Researcher: The target is ribosomal protein S18-alanine N-acetyltransferase from unclassified Acidobacteriota: MKPLKERKAEPSAMRFREYEPGDFSRLCELDRICFPSAMAYDPEEIAAALLQPRAFCVVAEQDDQVVGFILLDYRRSVGHITTIDLHPDYRRRGLGGHLMEMGEQRLLKRGVRRVVLEVAVGNDPAIAFYQGRGFARQRLLRHYYRDGSDAYLMEKSL

The starting design is a 64-residue minibinder: MTTEELIELVANGDKEALEELAKKIVMSFQFQHVILRLIESPIATPELIRETIENRIDFYEEEQ

Predicted starting complex, target first:
């Protein structure tokens, strides 16, 4: 006999799937939630990233709502993470690491050996997340963002 | 035209060279937009633009 308490709080399972065109406005909304305006992408920039020939995007969905995504592209042996976004209410559940792992496995299957990304120099939580995933800071990109702030270029070997 | 020649043209504000450079190497669209913004900035120098590209070029591969 199973205790009733253990059955009361069964949340909907997190679903991971490919981006679909109907998700576009939600991805733009999530990026505005996740980043200050100087660093958030305009919808035009997100659309262009999705249209890159070797782009792919995995979304995390719960209760029919997209709550996070990772957007990547690659060519030859080099992959690039455009962004990895999680709604603040869904952080600290390992979802960022899971999205990253799924993105990296796809890149590996395509022969990618290095992954690069840019992160604001003041975004300590994101820097720590990437370092915990094996990324290292490589270069400083001065004046990278609209407000004149800098980015680190970070890289990971796969 | 060589990647080095294209970089010098872009650093001096040549937007058509940026389009050609992007075709020649793997360059994210977001990075292209950053370079375009710097080209259009009255305070960005050719040295800043060149430096910005060169700090990422080691991670790109040329189209063959």
């Amino acid at each position: 006999m199973k205790p009733l308490k253990e059955r009361k709080a069964e949340p909907s399972a997190m679903r991971f799937r490919e981006y679909e065109p109907g998700d576009f406005s939600r991805l733009c909304e999530l990026d505005r939630i996740c980043f200050p305006s100087a660093m958030a992408y305009d919808p035009e920039e997100i659309a262009a990233a999705l249209l890159q020939p070797r782009a792919f995007c995995v979304v995390a969905e719960q209760d029919d709502q997209v709550v996070g995504f990772i957007l990547l592209d690659y060519r030859r042996s080099v992959g690039h993470i455009t962004t990895i976004d999680l709604h603040p209410d869904y952080r600290r559940r390992g979802l960022g690491g899971h999205l990253m792992e799924m993105g990296e496995q796809r890149l590996l299957k395509r022969g990618v050996r290095r992954v690069v990304l840019e992160v604001a120099v003041g975004n300590d939580p994101a820097i720590a997340f990437y370092q915990g995933r094996g990324f290292a800071r490589q270069r400083l990109l001065r004046h990278y963002y609209r407000d004149g702030s800098d980015a680190y270029l970070m890289e990971k070997s796969l | 035209m060589t990647t080095e020649e294209l970089i010098e043209l872009v650093a001096n504000g040549d937007k058509e060279a940026l389009e050609e450079l992007a075709k020649k190497i793997v360059m994210s669209f977001q990075f292209q937009h950053v370079i375009l913004r710097l080209i259009e900035s009255p305070i960005a120098t050719p040295e800043l633009i060149r430096e910005t590209i060169e700090n990422r070029i080691d991670f790109y591969e040329e189209e063959q």

How does it sit?

Modeller: All structures and outcomes here are computed predictions, and real binding may differ. Two binder helices do most of the touching. Helix 3 lies against the target's Y41, E45, A48 and Y144 to R146 loop, while helix 4 covers its strand residues, including R114, R139 and L153.

Researcher: What does F29I+I43E do to the binder? F29 rests against target A48, and loop residue I43 has no steady contact.

Modeller: It is predicted to bind far better and becomes the parent sequence, the base for further swaps. I29 touches target E45 as well as A48, and E43 grazes target H143. Isoleucine may seat helix 3 better, or glutamate may suit an exposed loop; their effects can't be separated.

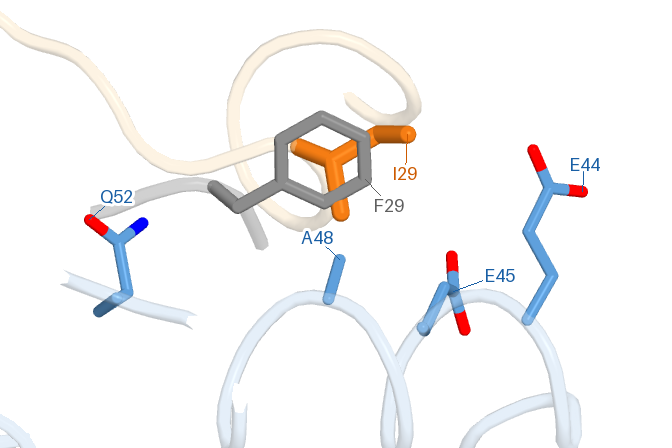
F29I near target E45 and A48, with the old side chain gray, the new one orange and target residues blue. Here and below, any dashes link polar atoms that lie close in one sampled model; the text follows the consensus of the predictions, so the two can differ.

Researcher: And Q30N+R37A, in helix 3? Q30 touches target Y41 and E45, while R37 hydrogen-bonds to the target backbone from H143 to Y145.

Modeller: That ranks far worse, and the model can't place the binder reliably. The shorter side chains probably fall short of their partners.

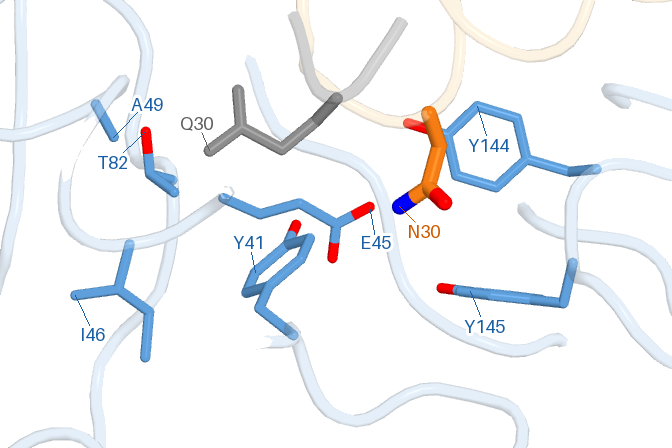
Q30N beside target Y41 and E45.

Researcher: What about F31M+F59I? F31, in helix 3, leans on target Y144. F59, in helix 4, sits against target Q138, R139, L153 and E155.

Modeller: Binding is much less likely, by the model, and no dependable arrangement emerges. Losing an aromatic ring from each helix may remove too much contact surface.

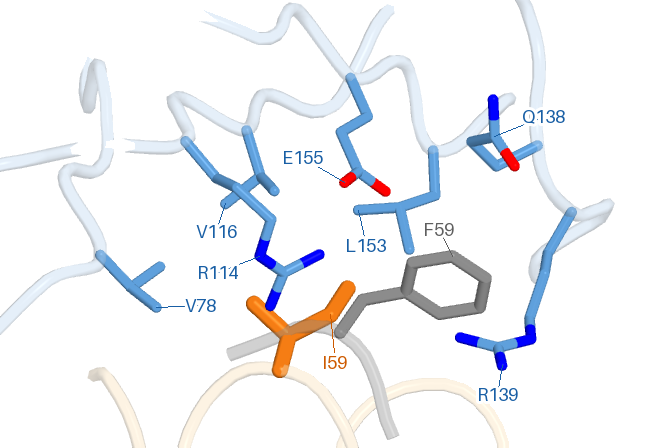
F59I among target Q138, R139, L153 and E155.

Researcher: How does I25W+R37Q fare? I25, in helix 2, has no regular partner, and R37 holds the target's Y144 loop.

Modeller: It is predicted to bind far worse, with its position uncertain. Glutamine lacks arginine's reach and charge, though a bulky tryptophan could also disturb the binder's fold.

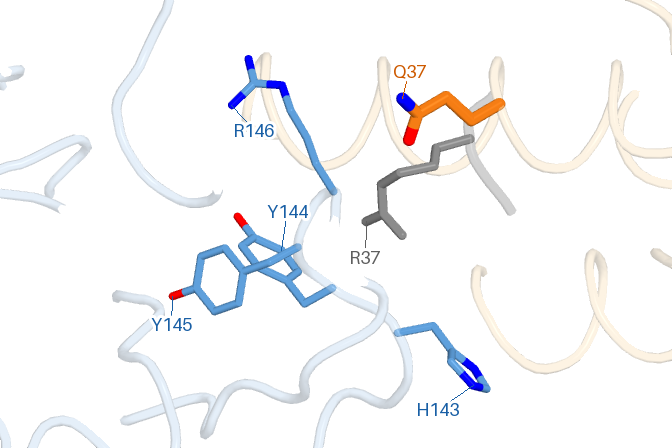
R37Q next to target H143 to R146.

Researcher: And D14S+F59I? Loop residue D14 makes no lasting target contact, while F59 adds a backbone hydrogen bond with target R114 to its ring contacts.

Modeller: The pair is predicted to impair binding greatly. S14 still has no partner. I59 keeps the backbone bond and touches target V116 and L153, but loses Q138, R139 and E155. The binder's Y60 also lets go of target H80 and E118, so I suspect position 59.

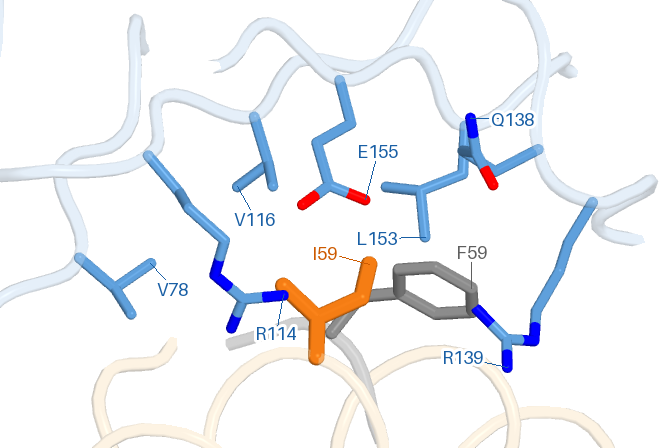
F59I with target R114, V116 and L153.

Researcher: What happens with H33R+R37A? In helix 3, H33 hydrogen-bonds to target E45, and R37 lies along target Y145 and R146.

Modeller: This design ranks far worse, without a trustworthy pose. Arginine could in principle pair with target E45, but any such gain apparently can't offset removing R37's side chain.

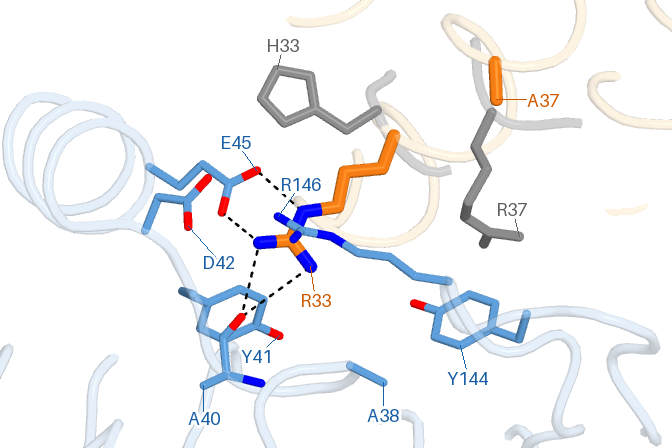
H33R+R37A near target E45, Y144 and R146.

Researcher: What of D58Q+E61S? D58, in helix 4, has no steady partner in the parent sequence. Loop residue E61 forms a salt bridge with target R75 and a backbone bond with target R114.

Modeller: It is predicted to improve binding, and both swaps join the parent sequence. Q58 hydrogen-bonds to target R139, S61 keeps the backbone bond, and binder E62 gains a bond to target S77's backbone. Salt bridges to target R75 and R113 disappear, so hydrogen-bond geometry may matter more here than charge.

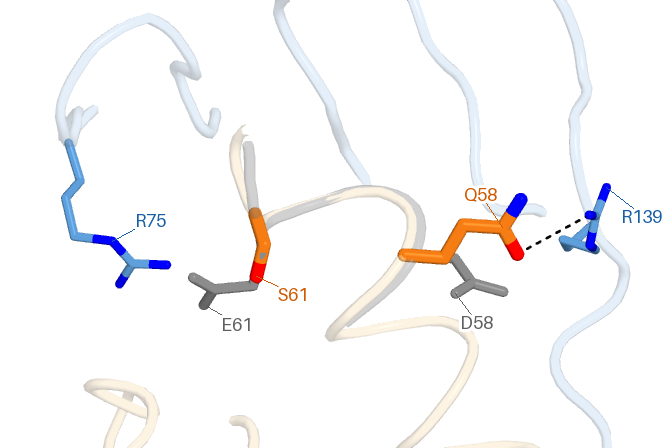
D58Q+E61S with target R75 and R139.

Researcher: And Q30R+Y60F? Q30 bonds to target E45's backbone. Y60, in helix 4, touches target H80, V116 and L153 and hydrogen-bonds to target E118.

Modeller: The model makes this one far less likely to bind. R30 gains a salt bridge with target E45 and a bond to target M39's backbone, but approaches the target's positive R146. F60 keeps only target H80 and V116. Charge repulsion, the missing hydroxyl or both could be responsible.

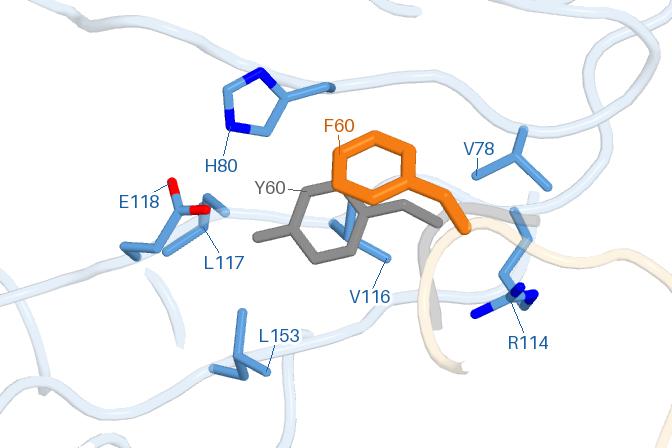
Y60F facing target H80, V116 and E118.

Researcher: How about E43D+F59I? E43 now rests on target H143, and F59 spans the target's strands from Q138 to E155.

Modeller: It ranks worse. D43 only brushes target H143, and I59 again trades the ring's broad contact for target V116 and L153, while binder Y60 loses its bond to target E118. Both replacements may be too short.

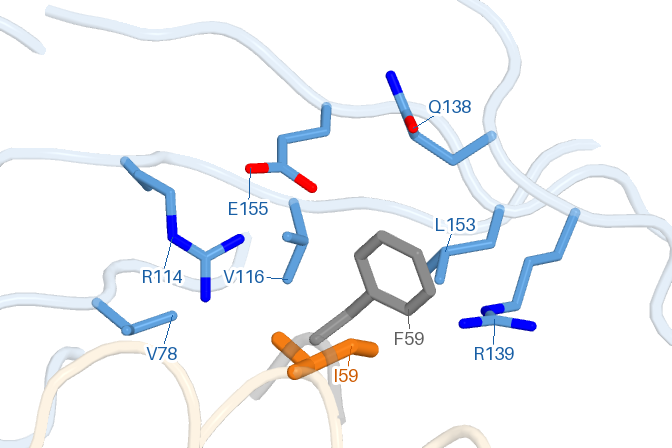
F59I beside target V116, Q138 and L153.

Researcher: What does V34W+R37E do? In helix 3, V34 touches target Y144, and R37 bonds to that loop's backbone.

Modeller: Predicted binding is far worse, and the binder finds no clear placement. Glutamate can't donate hydrogen bonds to backbone carbonyls as arginine can, and tryptophan may crowd the loop.

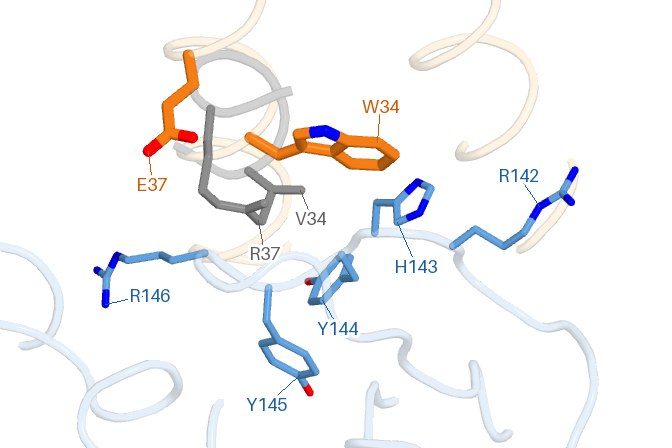
V34W+R37E along target R142 to R146.

Researcher: And V26G+F59I? Loop residue V26 bonds through its backbone to target R75, as F59 does to target R114.

Modeller: It ranks far below the parent sequence, with no reliable complex to inspect. Glycine may loosen the binder's loop, compounding the loss of the ring.

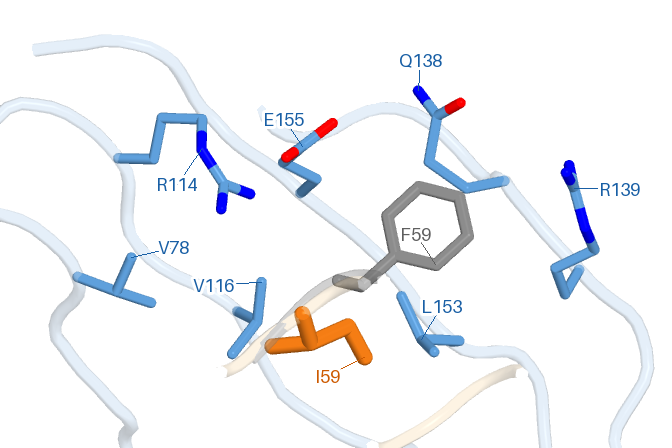
F59I near target R114 and L153, with the variant laid onto the parent sequence's pose.

Researcher: What about I25T+R37F? I25's backbone now bonds to target R75, and R37 meets target H143 to R146.

Modeller: These swaps are predicted to impair binding severely, leaving the pose unresolved. Phenylalanine offers bulk but no side-chain hydrogen bonds, which may be the problem, though threonine could contribute.

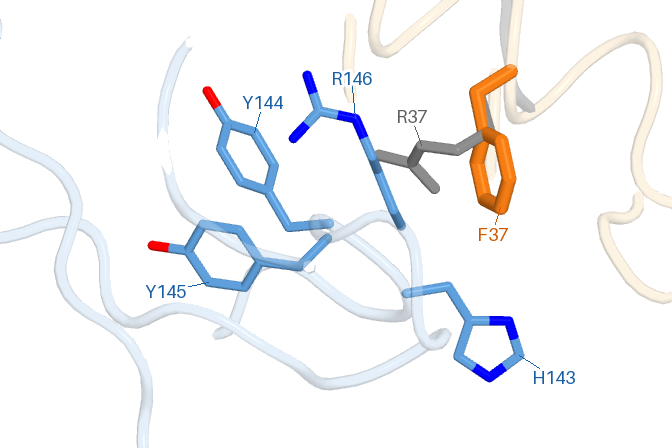
R37F by target H143 to R146, with the variant overlaid on the parent sequence's pose.

Researcher: How does L38N+N55I do? L38, in helix 3, touches target H143. N55, in helix 4, touches target L141 and hydrogen-bonds to target R139.

Modeller: It is more likely to bind, by the model, and becomes the parent sequence. N38 hydrogen-bonds to both the backbone and side chain of target H143, while I55 lies against target R139 and L141. Each probably suits its surroundings, one polar and one largely hydrocarbon. Binder R37 keeps its bond to target Y144 but loses those to H143 and Y145, and sits near the like-charged R146.

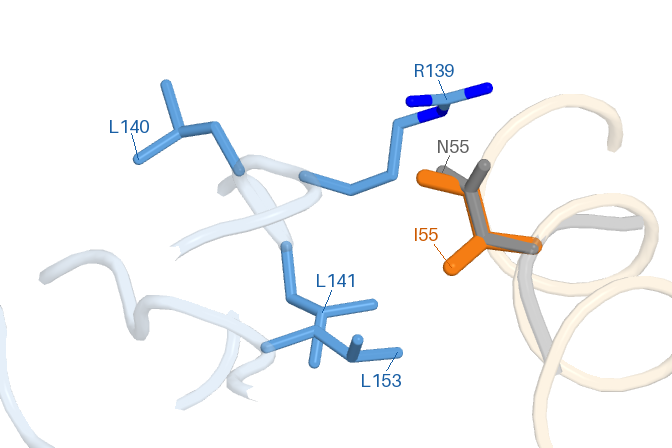
N55I against target R139 and L141.

Researcher: And V34N+Y60I? V34 sits on target Y144, and Y60 reaches target H80, V116, E118 and L153.

Modeller: This ranks far worse, and the model is unsure where the binder goes. Asparagine may suit the aromatic surface poorly, and isoleucine has neither tyrosine's ring nor its hydroxyl.

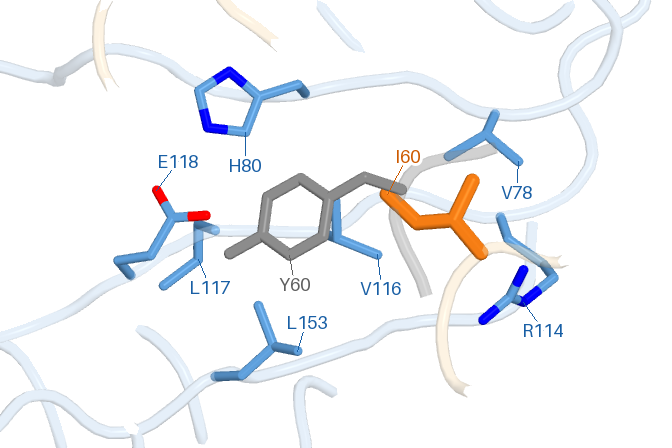
Y60I among target H80, V116, E118 and L153.

Researcher: What of E43N+E62N, both in loops? E43 hydrogen-bonds to target H143, while E62 touches target R76 and bonds to target S77.

Modeller: Predicted binding is essentially unchanged, so the parent sequence stays. N62 keeps the bonds to target S77, N43 only skims target H143, and binder N38 loses some contact there too. Neither negative charge seems essential.

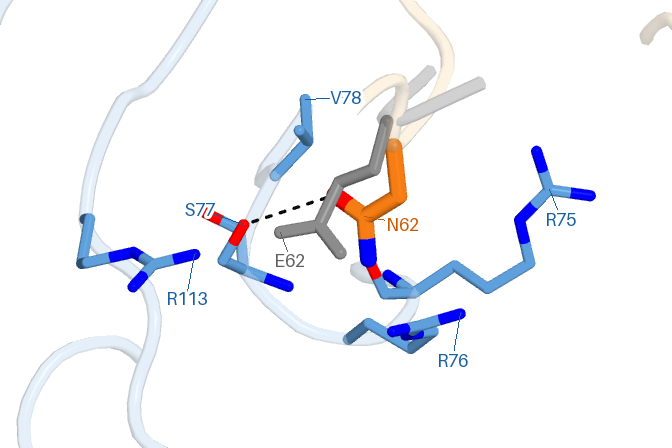
E62N beside target R76 and S77.

Researcher: And F31V+T52Y? F31 contacts target Y144, and T52, in helix 4, just grazes target R142.

Modeller: It is predicted to bind much worse. V31 has no steady contact, Y52 settles against target L141 and Y144, and binder N38 and E43 lose bonds to target H143. The new ring apparently can't replace the old one, and may itself shift that loop.

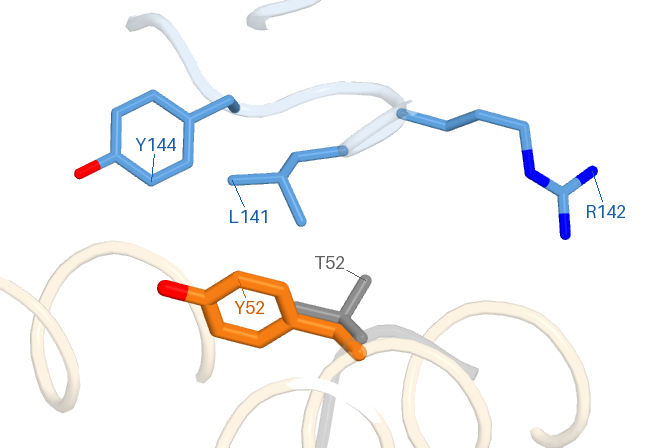
T52Y near target L141, R142 and Y144.

Researcher: Which design is best overall?

Modeller: The one carrying F29I+L38N+I43E+N55I+D58Q+E61S, which ranks far better than the start and has a confidently predicted interface: MTTEELIELVANGDKEALEELAKKIVMSIQFQHVILRNIESPEATPELIRETIEIRIQFYSEEQ

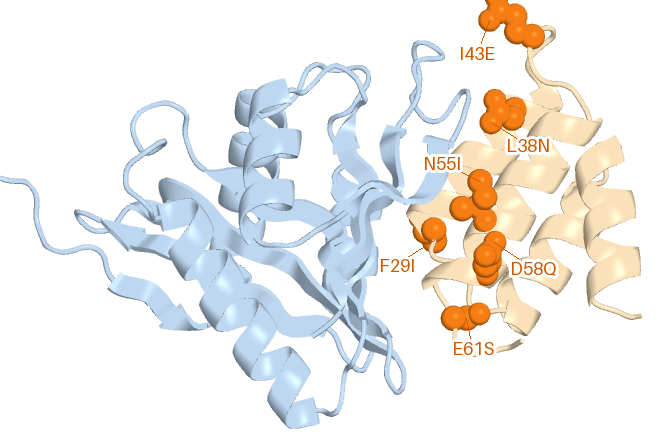
The final complex, with the target pale blue, the binder pale orange and side chains that differ from the start as orange spheres.

Researcher: So what does this target want from a binder?

Modeller: On helix 3, the predictions favor polar Q30 and H33 at target E45, nonpolar F31 and V34 against target Y144, and the hydrogen-bond donors R37 and N38 at target Y144 and H143. On helix 4, they favor nonpolar L48 and I55 along target R139 to H143, aromatic F59 over the strands, and Y60 with its hydroxyl toward target E118. Binder positions 43, 58, 61 and 62 appear to suit polar side chains, which need not be charged.

They disfavor replacing the binder's R37, removing its rings at 31 and 59, or changing Q30 or Y60. Every swap comes paired with another, so these preferences are inferences, firmest for R37 and F59, whose replacement ranks worse with every partner swap tried.